Engineer: The target is a response regulator from Caulobacter.

Target sequence: MQQLPRQPTERPRLLLVDDDAGARRALQLLLSGRGIEVRAYGAAADLLADPTALDASILVADYRMPGADGLDVLARLRERRWAGRALLITGYPEPGLRAKAQALGYERVLEKPLADAALLKAVDVLMSGPAK

Starting binder: MWYDEYFDVETMSARQLYLKIVEFIAKGKITYEQAEEVFKAFLKSWVRRRVEEEGEEPEIAEEMAENMLEAVKRLLEEIKREAQ

Structure prediction before any mutation:
């Protein structure tokens, strides 16, 4: 990271939740190249307990996690009036998942194995501004 | 280069490389210093590919690579501390 003094401009903040520590850290590495402030969590409960999570504008969540899953995470954030944009990642596509995710407000469901370029493109779309 | 046998820095994604590096560290096949060396070589190739294949501006691609290198150093430090 450059150490130049910088007028505070709000960098995009992204919530990443994935219970696989290796996968989570690898995604954090990739996203850091975009100058994104990544807040990474190993469990949905940790994300939901973090009062600063509501300041983020983007969520990237893994679908299958022990305890609360990726659908639960977004549902709970929406209950708290979080207005950010969200992507779901899954290695376990199942019937109806895309419809459920879309109904909750997930803009995309990306399937594993996920190419770096596909993830970066999807995140870039979310960073280009709200759909509204 | 010693890493060419194990790490395809020209075709691997950043995530693939990171995961393989972590595996090799856990197995004692490389050191953290060697891991950083491999990442630096990878990022050099990665910048070239972003510019030549994706049309990215060279200064932007270099800045992204610098951010990624700083991030990988932090992530490797976290792994090192957790192993203690």
């Amino acid at each position: 990271m450059q150490q130049l003094p910088r007028q505070p401009t709000e960098r995009p903040r992204l919530l990443l939740v994935d219970d696989d520590a290796g996968a989570r850290r690898a995604l954090q590495l990739l996203l850091s190249g975009r100058g994104i402030e990544v807040r990474a969590y190993g469990a949905a409960a940790d994300l939901l307990a973090d009062p600063t999570a509501l300041d983020a504008s983007i969520l990237v969540a893994d679908y299958r996690m022990p305890g609360a899953d990726g659908l639960d995470v977004l549902a709970r954030l929406r209950e708290r009036r979080w207005a950010g944009r969200a992507l779901l990642i899954t290695g376990y596509p199942e019937p109806g998942l895309r419809a459920k995710a879309q109904a909750l407000g997930y803009e995309r469901v990306l399937e594993k194995p996920l190419a770096d370029a596909a993830l970066l493109k999807a995140v870039d779309v979310l960073m280009s501004g709200p759909a509204k | 280069m010693w890493y060419d046998e194990y790490f395809d820095v020209e075709t691997m994604s950043a995530r693939q490389l990171y995961l393989k590096i972590v595996e090799f560290i856990a197995k004692g096949k490389i050191t953290y210093e060697q891991a950083e060396e491999v990442f630096k070589a990878f990022l050099k190739s990665w910048v070239r590919r972003r510019v030549e294949e994706e049309g990215e501006e060279p200064e932007i691609a270099e800045e992204m690579a610098e951010n990624m290198l700083e991030a990988v150093k932090r992530l490797l430090e976290e792994i090192k501390r957790e192993a203690q």

Analyst: All structures and outcomes here come from a model, so they are plausible but unconfirmed by measurement.

Engineer: Would Ser13→Lys + Arg15→Val in the binder disrupt binding?

Analyst: Yes, predicted binding suffers. Ser13, in a loop, only grazes the target's Asp116. Arg15, in helix 2, forms a salt bridge with that aspartate, hydrogen-bonds to the target's Leu114 backbone and lies against its Ala26 and Leu27. The variant has no reliable placement, and neither change can be blamed individually.

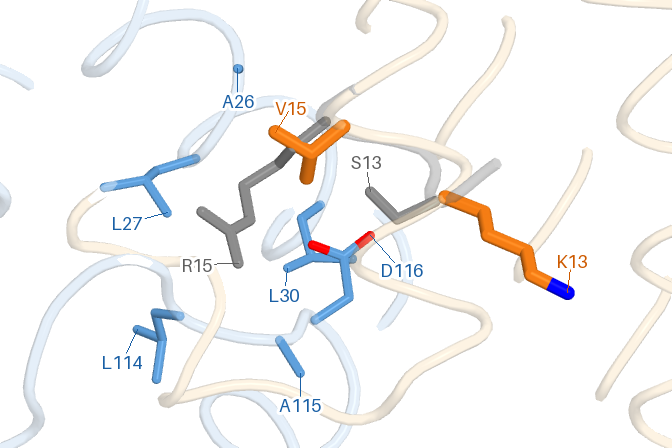
Ser13→Lys + Arg15→Val overlaid on the reference pose near target Ala26, Leu114 and Asp116, with old side chains gray, new ones orange and target residues blue. These views use one predicted model apiece and draw its polar contacts as dashes; the text counts only contacts that most of the models share.

Engineer: Any benefit from Leu19→Phe + Glu70→Met?

Analyst: None; the pair is a predicted liability. Leu19, in helix 2, rests on the target's Gly22 and Ala26, while Glu70, in helix 4, makes no consistent contact. The binding position becomes uncertain. Phenylalanine may be too bulky, but it isn't tested alone.

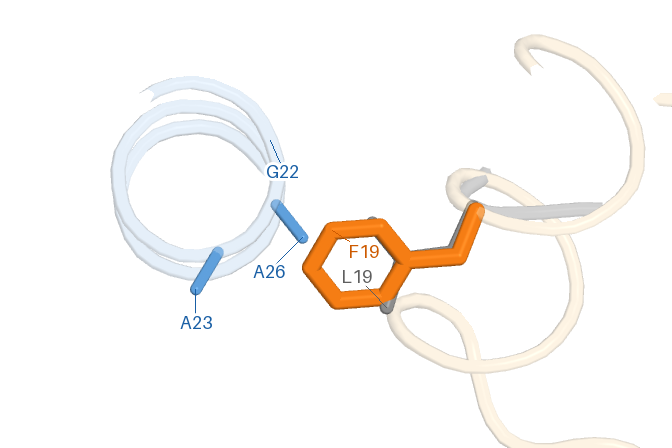
Leu19→Phe overlaid on the reference pose by target Gly22, Ala23 and Ala26.

Engineer: Does Leu19→Trp represent an improvement?

Analyst: No, a modelled regression, again without a dependable pose. The target's small Gly22 and Ala26 let its helix come close, probably leaving room for leucine but not a large ring.

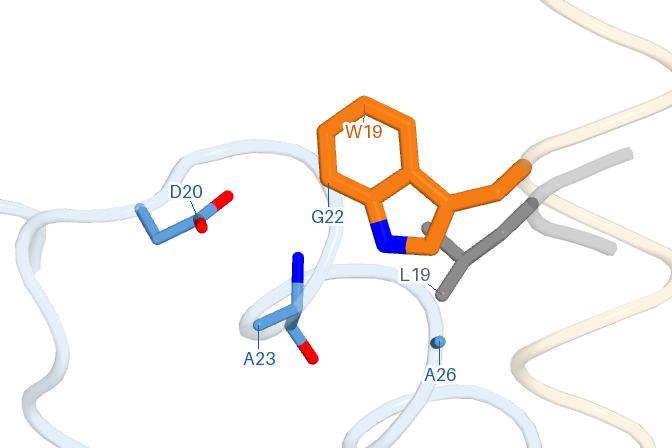
Leu19→Trp beside target Gly22, Ala23 and Ala26.

Engineer: Is binding lost with Tyr18→Arg?

Analyst: Yes, it is expected to decline. Tyr18, in helix 2, covers the target's Arg25, Ala26 and Leu29. With arginine, the model cannot place the binder convincingly, perhaps because a positive charge suits neither the nonpolar patch nor Arg25.

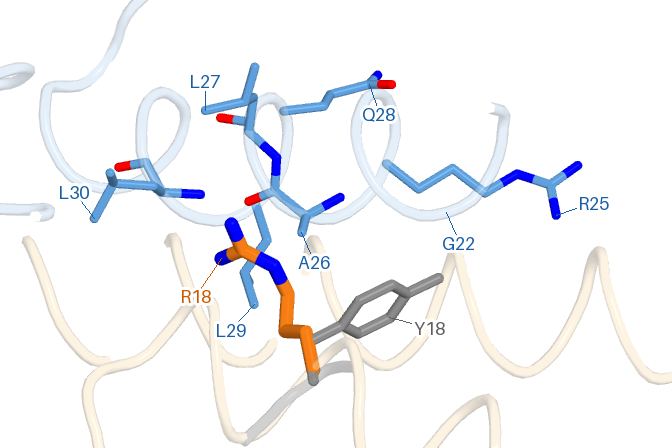
Tyr18→Arg overlaid on the reference pose near target Arg25, Ala26 and Leu29.

Engineer: Is Tyr18→Phe worse at binding than the reference?

Analyst: No, it's predicted to be far better, and becomes the reference. The ring keeps the same partners, while the binder's Ala71 gains contact with target Leu29, and its Ile79 with target Arg25. Shedding the polar hydroxyl may let the helices settle closer.

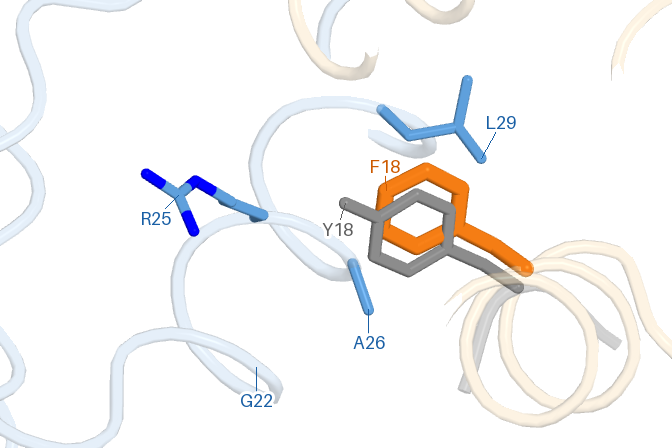
Tyr18→Phe with target Arg25, Ala26 and Leu29.

Engineer: Would Arg50→Gln disrupt binding?

Analyst: Yes, severely, in the prediction. Arg50, in helix 3, sits near the target's Arg34, so removing its charge might seem helpful. Yet no trustworthy pose emerges, and the contacts don't explain why.

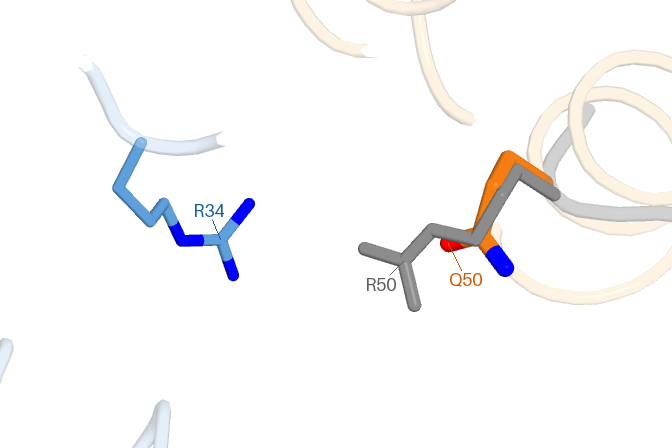
Arg50→Gln overlaid on the reference pose near target Arg34.

Engineer: Any binding benefit from Phe18→Pro?

Analyst: None; it's a major computed liability, leaving the pose unresolved. Proline removes the ring covering target Arg25, Ala26 and Leu29 and, lacking a backbone hydrogen-bond donor, likely distorts helix 2.

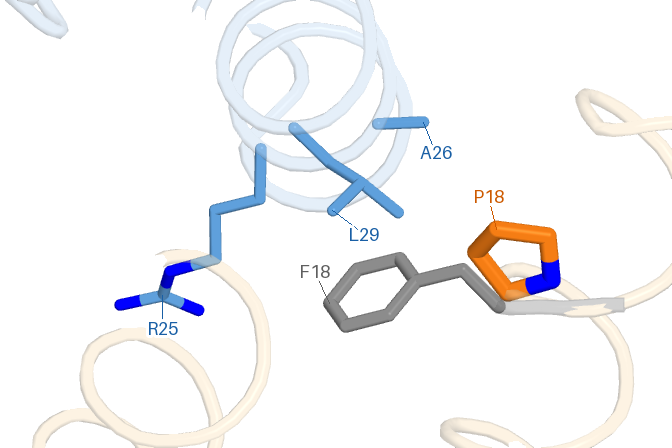
Phe18→Pro overlaid on the reference pose by target Arg25, Ala26 and Leu29.

Engineer: Does Ile79→Glu improve binding?

Analyst: No, a large regression is predicted. At this helix 4 position, glutamate keeps isoleucine's contact with target Arg25 and adds a salt bridge to it, but the binder's Ala71 loses target Leu29. The new charge pair apparently doesn't repay disturbed nonpolar packing.

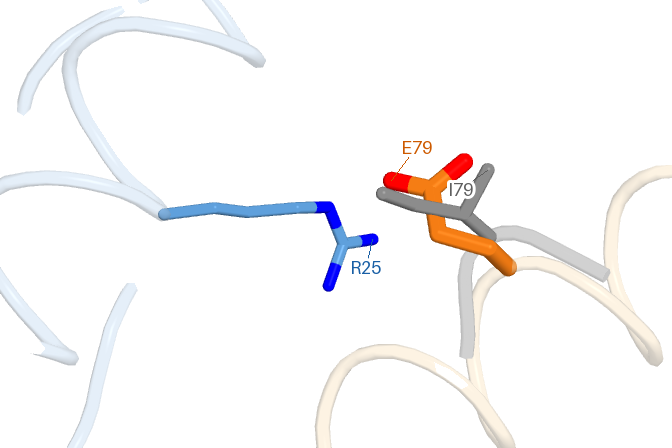
Ile79→Glu beside target Arg25.

Engineer: Is binding lost with Phe18→Trp + Asn67→His?

Analyst: Yes, modelled binding drops sharply, and the pose is uncertain. Tryptophan may overfill phenylalanine's site, or histidine may spoil the hydrogen bond from Asn67, in helix 4, to the target's Gly33 backbone. This variant can't separate the two.

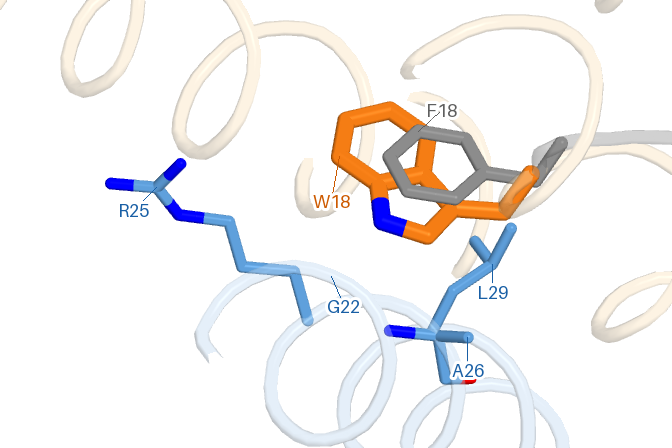
Phe18→Trp near target Arg25, Ala26 and Leu29.

Engineer: Is Met68→Trp worse than the reference?

Analyst: Yes, far worse in the model. Met68, in helix 4, touches target Leu29. Tryptophan also reaches the target's Leu30 and Gly33 and hydrogen-bonds to the backbone of both leucines, but binder Ala71 loses Leu29. The rigid ring may prop the helices apart despite its added contacts.

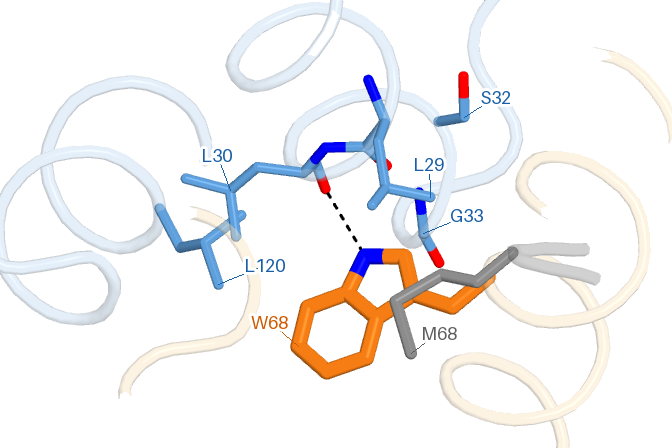
Met68→Trp among target Leu29, Leu30 and Gly33.

Engineer: Would Arg74→Leu + Leu75→Asn disrupt binding?

Analyst: Yes, heavy disruption is predicted, with no clear placement. Both sit in helix 4, where Arg74 merely brushes the target's Gln28 and Ser32, and Leu75 nestles against its Arg25 and Leu29. Making that leucine polar is the likelier cause, though unproven.

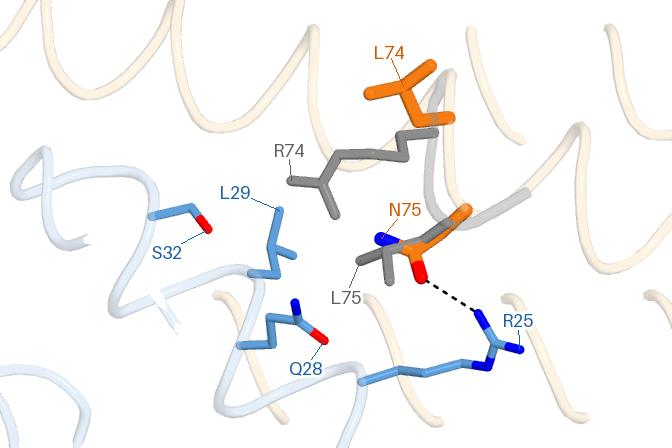
Arg74→Leu + Leu75→Asn near target Arg25, Gln28, Leu29 and Ser32.

Engineer: Any benefit from Arg15→Ile?

Analyst: Yes, a predicted benefit, so this is the new reference. Arginine's salt bridge to target Asp116 and hydrogen bond to target Leu114 go, and isoleucine fits against the target's Ala26, Leu30 and Leu114, a patch that seems to suit its hydrocarbon. Elsewhere, binder Trp46 gains a hydrogen bond to Asp116, and binder Glu56 a salt bridge to target Arg34. So losing arginine needn't explain the earlier valine variant's decline.

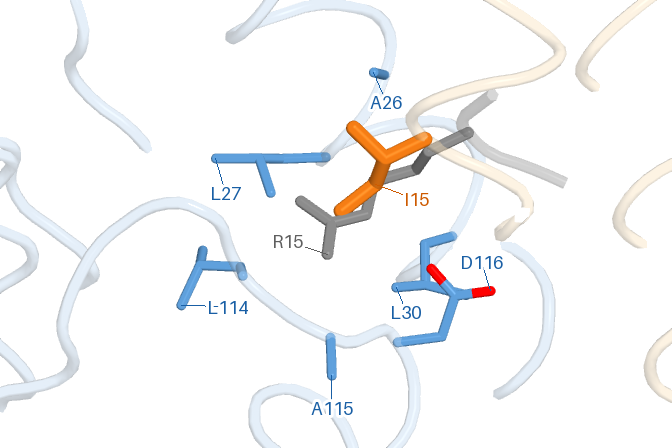
Arg15→Ile with target Ala26, Leu30, Leu114 and Asp116.

Engineer: Is Ile15→Thr an improvement?

Analyst: No, a computed regression. Threonine keeps target Ala26 but loses the target's Leu30 and Leu114. It is probably too short and polar to span them.

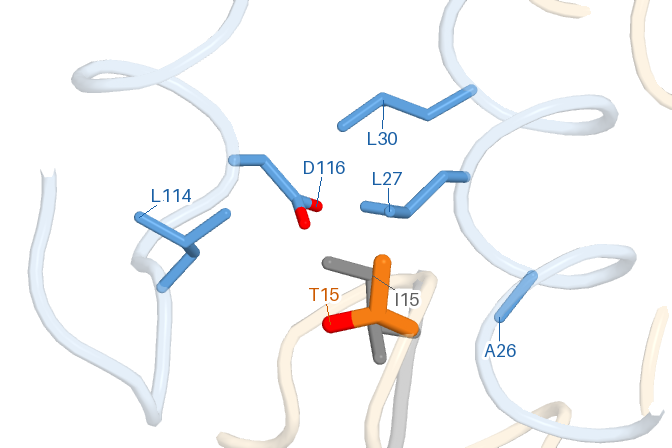
Ile15→Thr near target Ala26, Leu30 and Leu114.

Engineer: Is binding lost with Ala14→Arg?

Analyst: Yes, it is expected to fall steeply. Ala14, in helix 2, hydrogen-bonds through its backbone to target Asp116. Arginine could in principle pair with that aspartate, but no credible pose results; its bulk may prevent the close backbone approach.

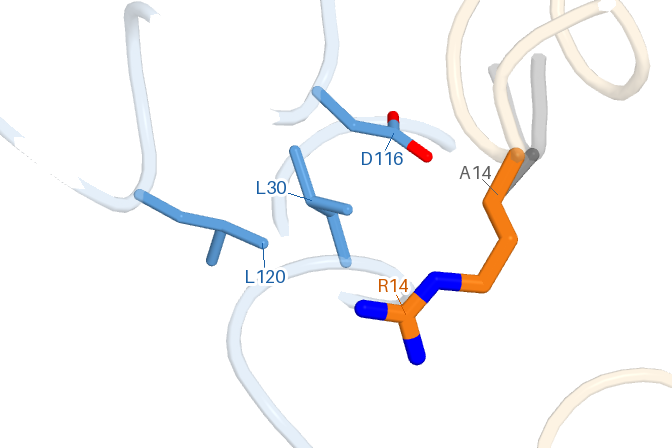
Ala14→Arg near target Leu30, Asp116 and Leu120.

Engineer: Is Glu63→Arg + Val72→Phe worse than the reference?

Analyst: No, it's predicted to bind better, and both changes are kept. In helix 4, position 63 has no lasting target contact before or after, and position 72 only skims target Leu29 either way. The contacts don't explain the gain or show which change matters.

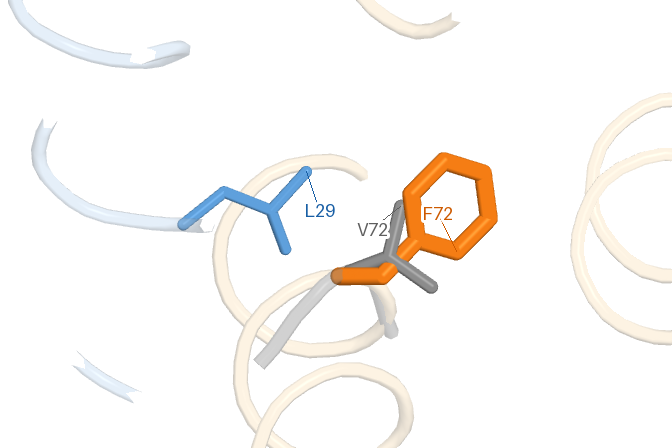
Val72→Phe near target Leu29.

Engineer: Would Ala71→Glu disrupt binding?

Analyst: No, predicted binding looks about the same, so the reference stands. At this helix 4 position, glutamate retains alanine's contact with target Leu29, touches target Ser32 and hydrogen-bonds to target Gln28, while binder Met68 gains target Leu30. The cost of drawing a charge away from water may offset these additions.

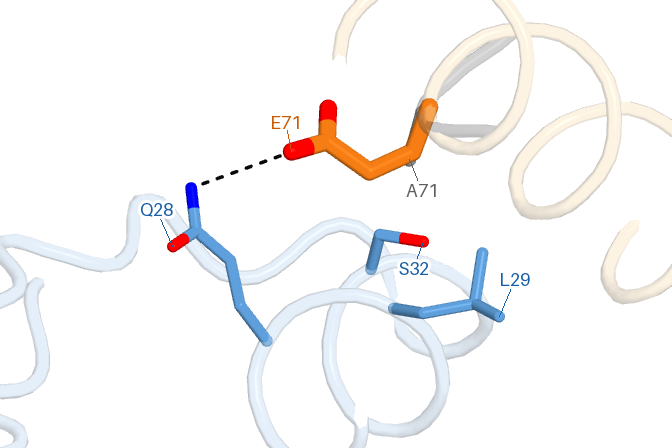
Ala71→Glu beside target Gln28, Leu29 and Ser32.

Engineer: Which design comes out best overall?

Analyst: The one carrying Arg15→Ile + Tyr18→Phe + Glu63→Arg + Val72→Phe. It is predicted to bind far better than the start, with a confidently modelled interface.

Final binder: MWYDEYFDVETMSAIQLFLKIVEFIAKGKITYEQAEEVFKAFLKSWVRRRVEEEGEEPEIAERMAENMLEAFKRLLEEIKREAQ

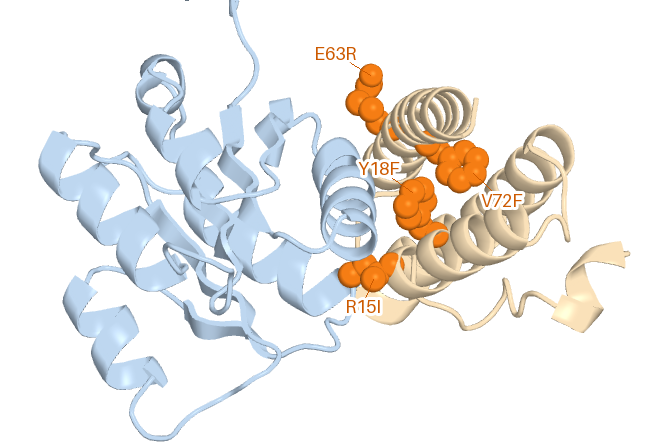
The whole final complex, with the target pale blue, the binder pale orange and side chains that differ from the start as orange spheres.

Engineer: What does this target want from a binder?

Analyst: The predictions favor snug nonpolar cover for the target helix running from Gly22 to Arg34. On the binder, that means Phe18 over target Arg25, Ala26 and Leu29, Ile15 reaching target Leu30 and Leu114, and Leu19 against target Gly22. Phe39 and Leu75 add cover for Leu29, supported by flexible Met68 and nonpolar Ile79.

Polar contacts surround this core. The binder's small Ala14 and its Trp46 hydrogen-bond to target Asp116, and its Asn67 to the target's Gly33 backbone. Binder Glu78 and Glu82 pair with target Arg25, Glu56 with target Arg34, and Glu54 with target Lys121, though none of these glutamates is tested separately. Arg50 is worth keeping, as are Arg63 and Phe72 together, for reasons that remain unclear.

The predictions argue against bulky replacements at binder positions 14, 19 and 68, arginine or proline at 18, threonine at 15 and glutamate at 79. Here, an added hydrogen bond or salt bridge is not expected to help if it disturbs the nonpolar fit.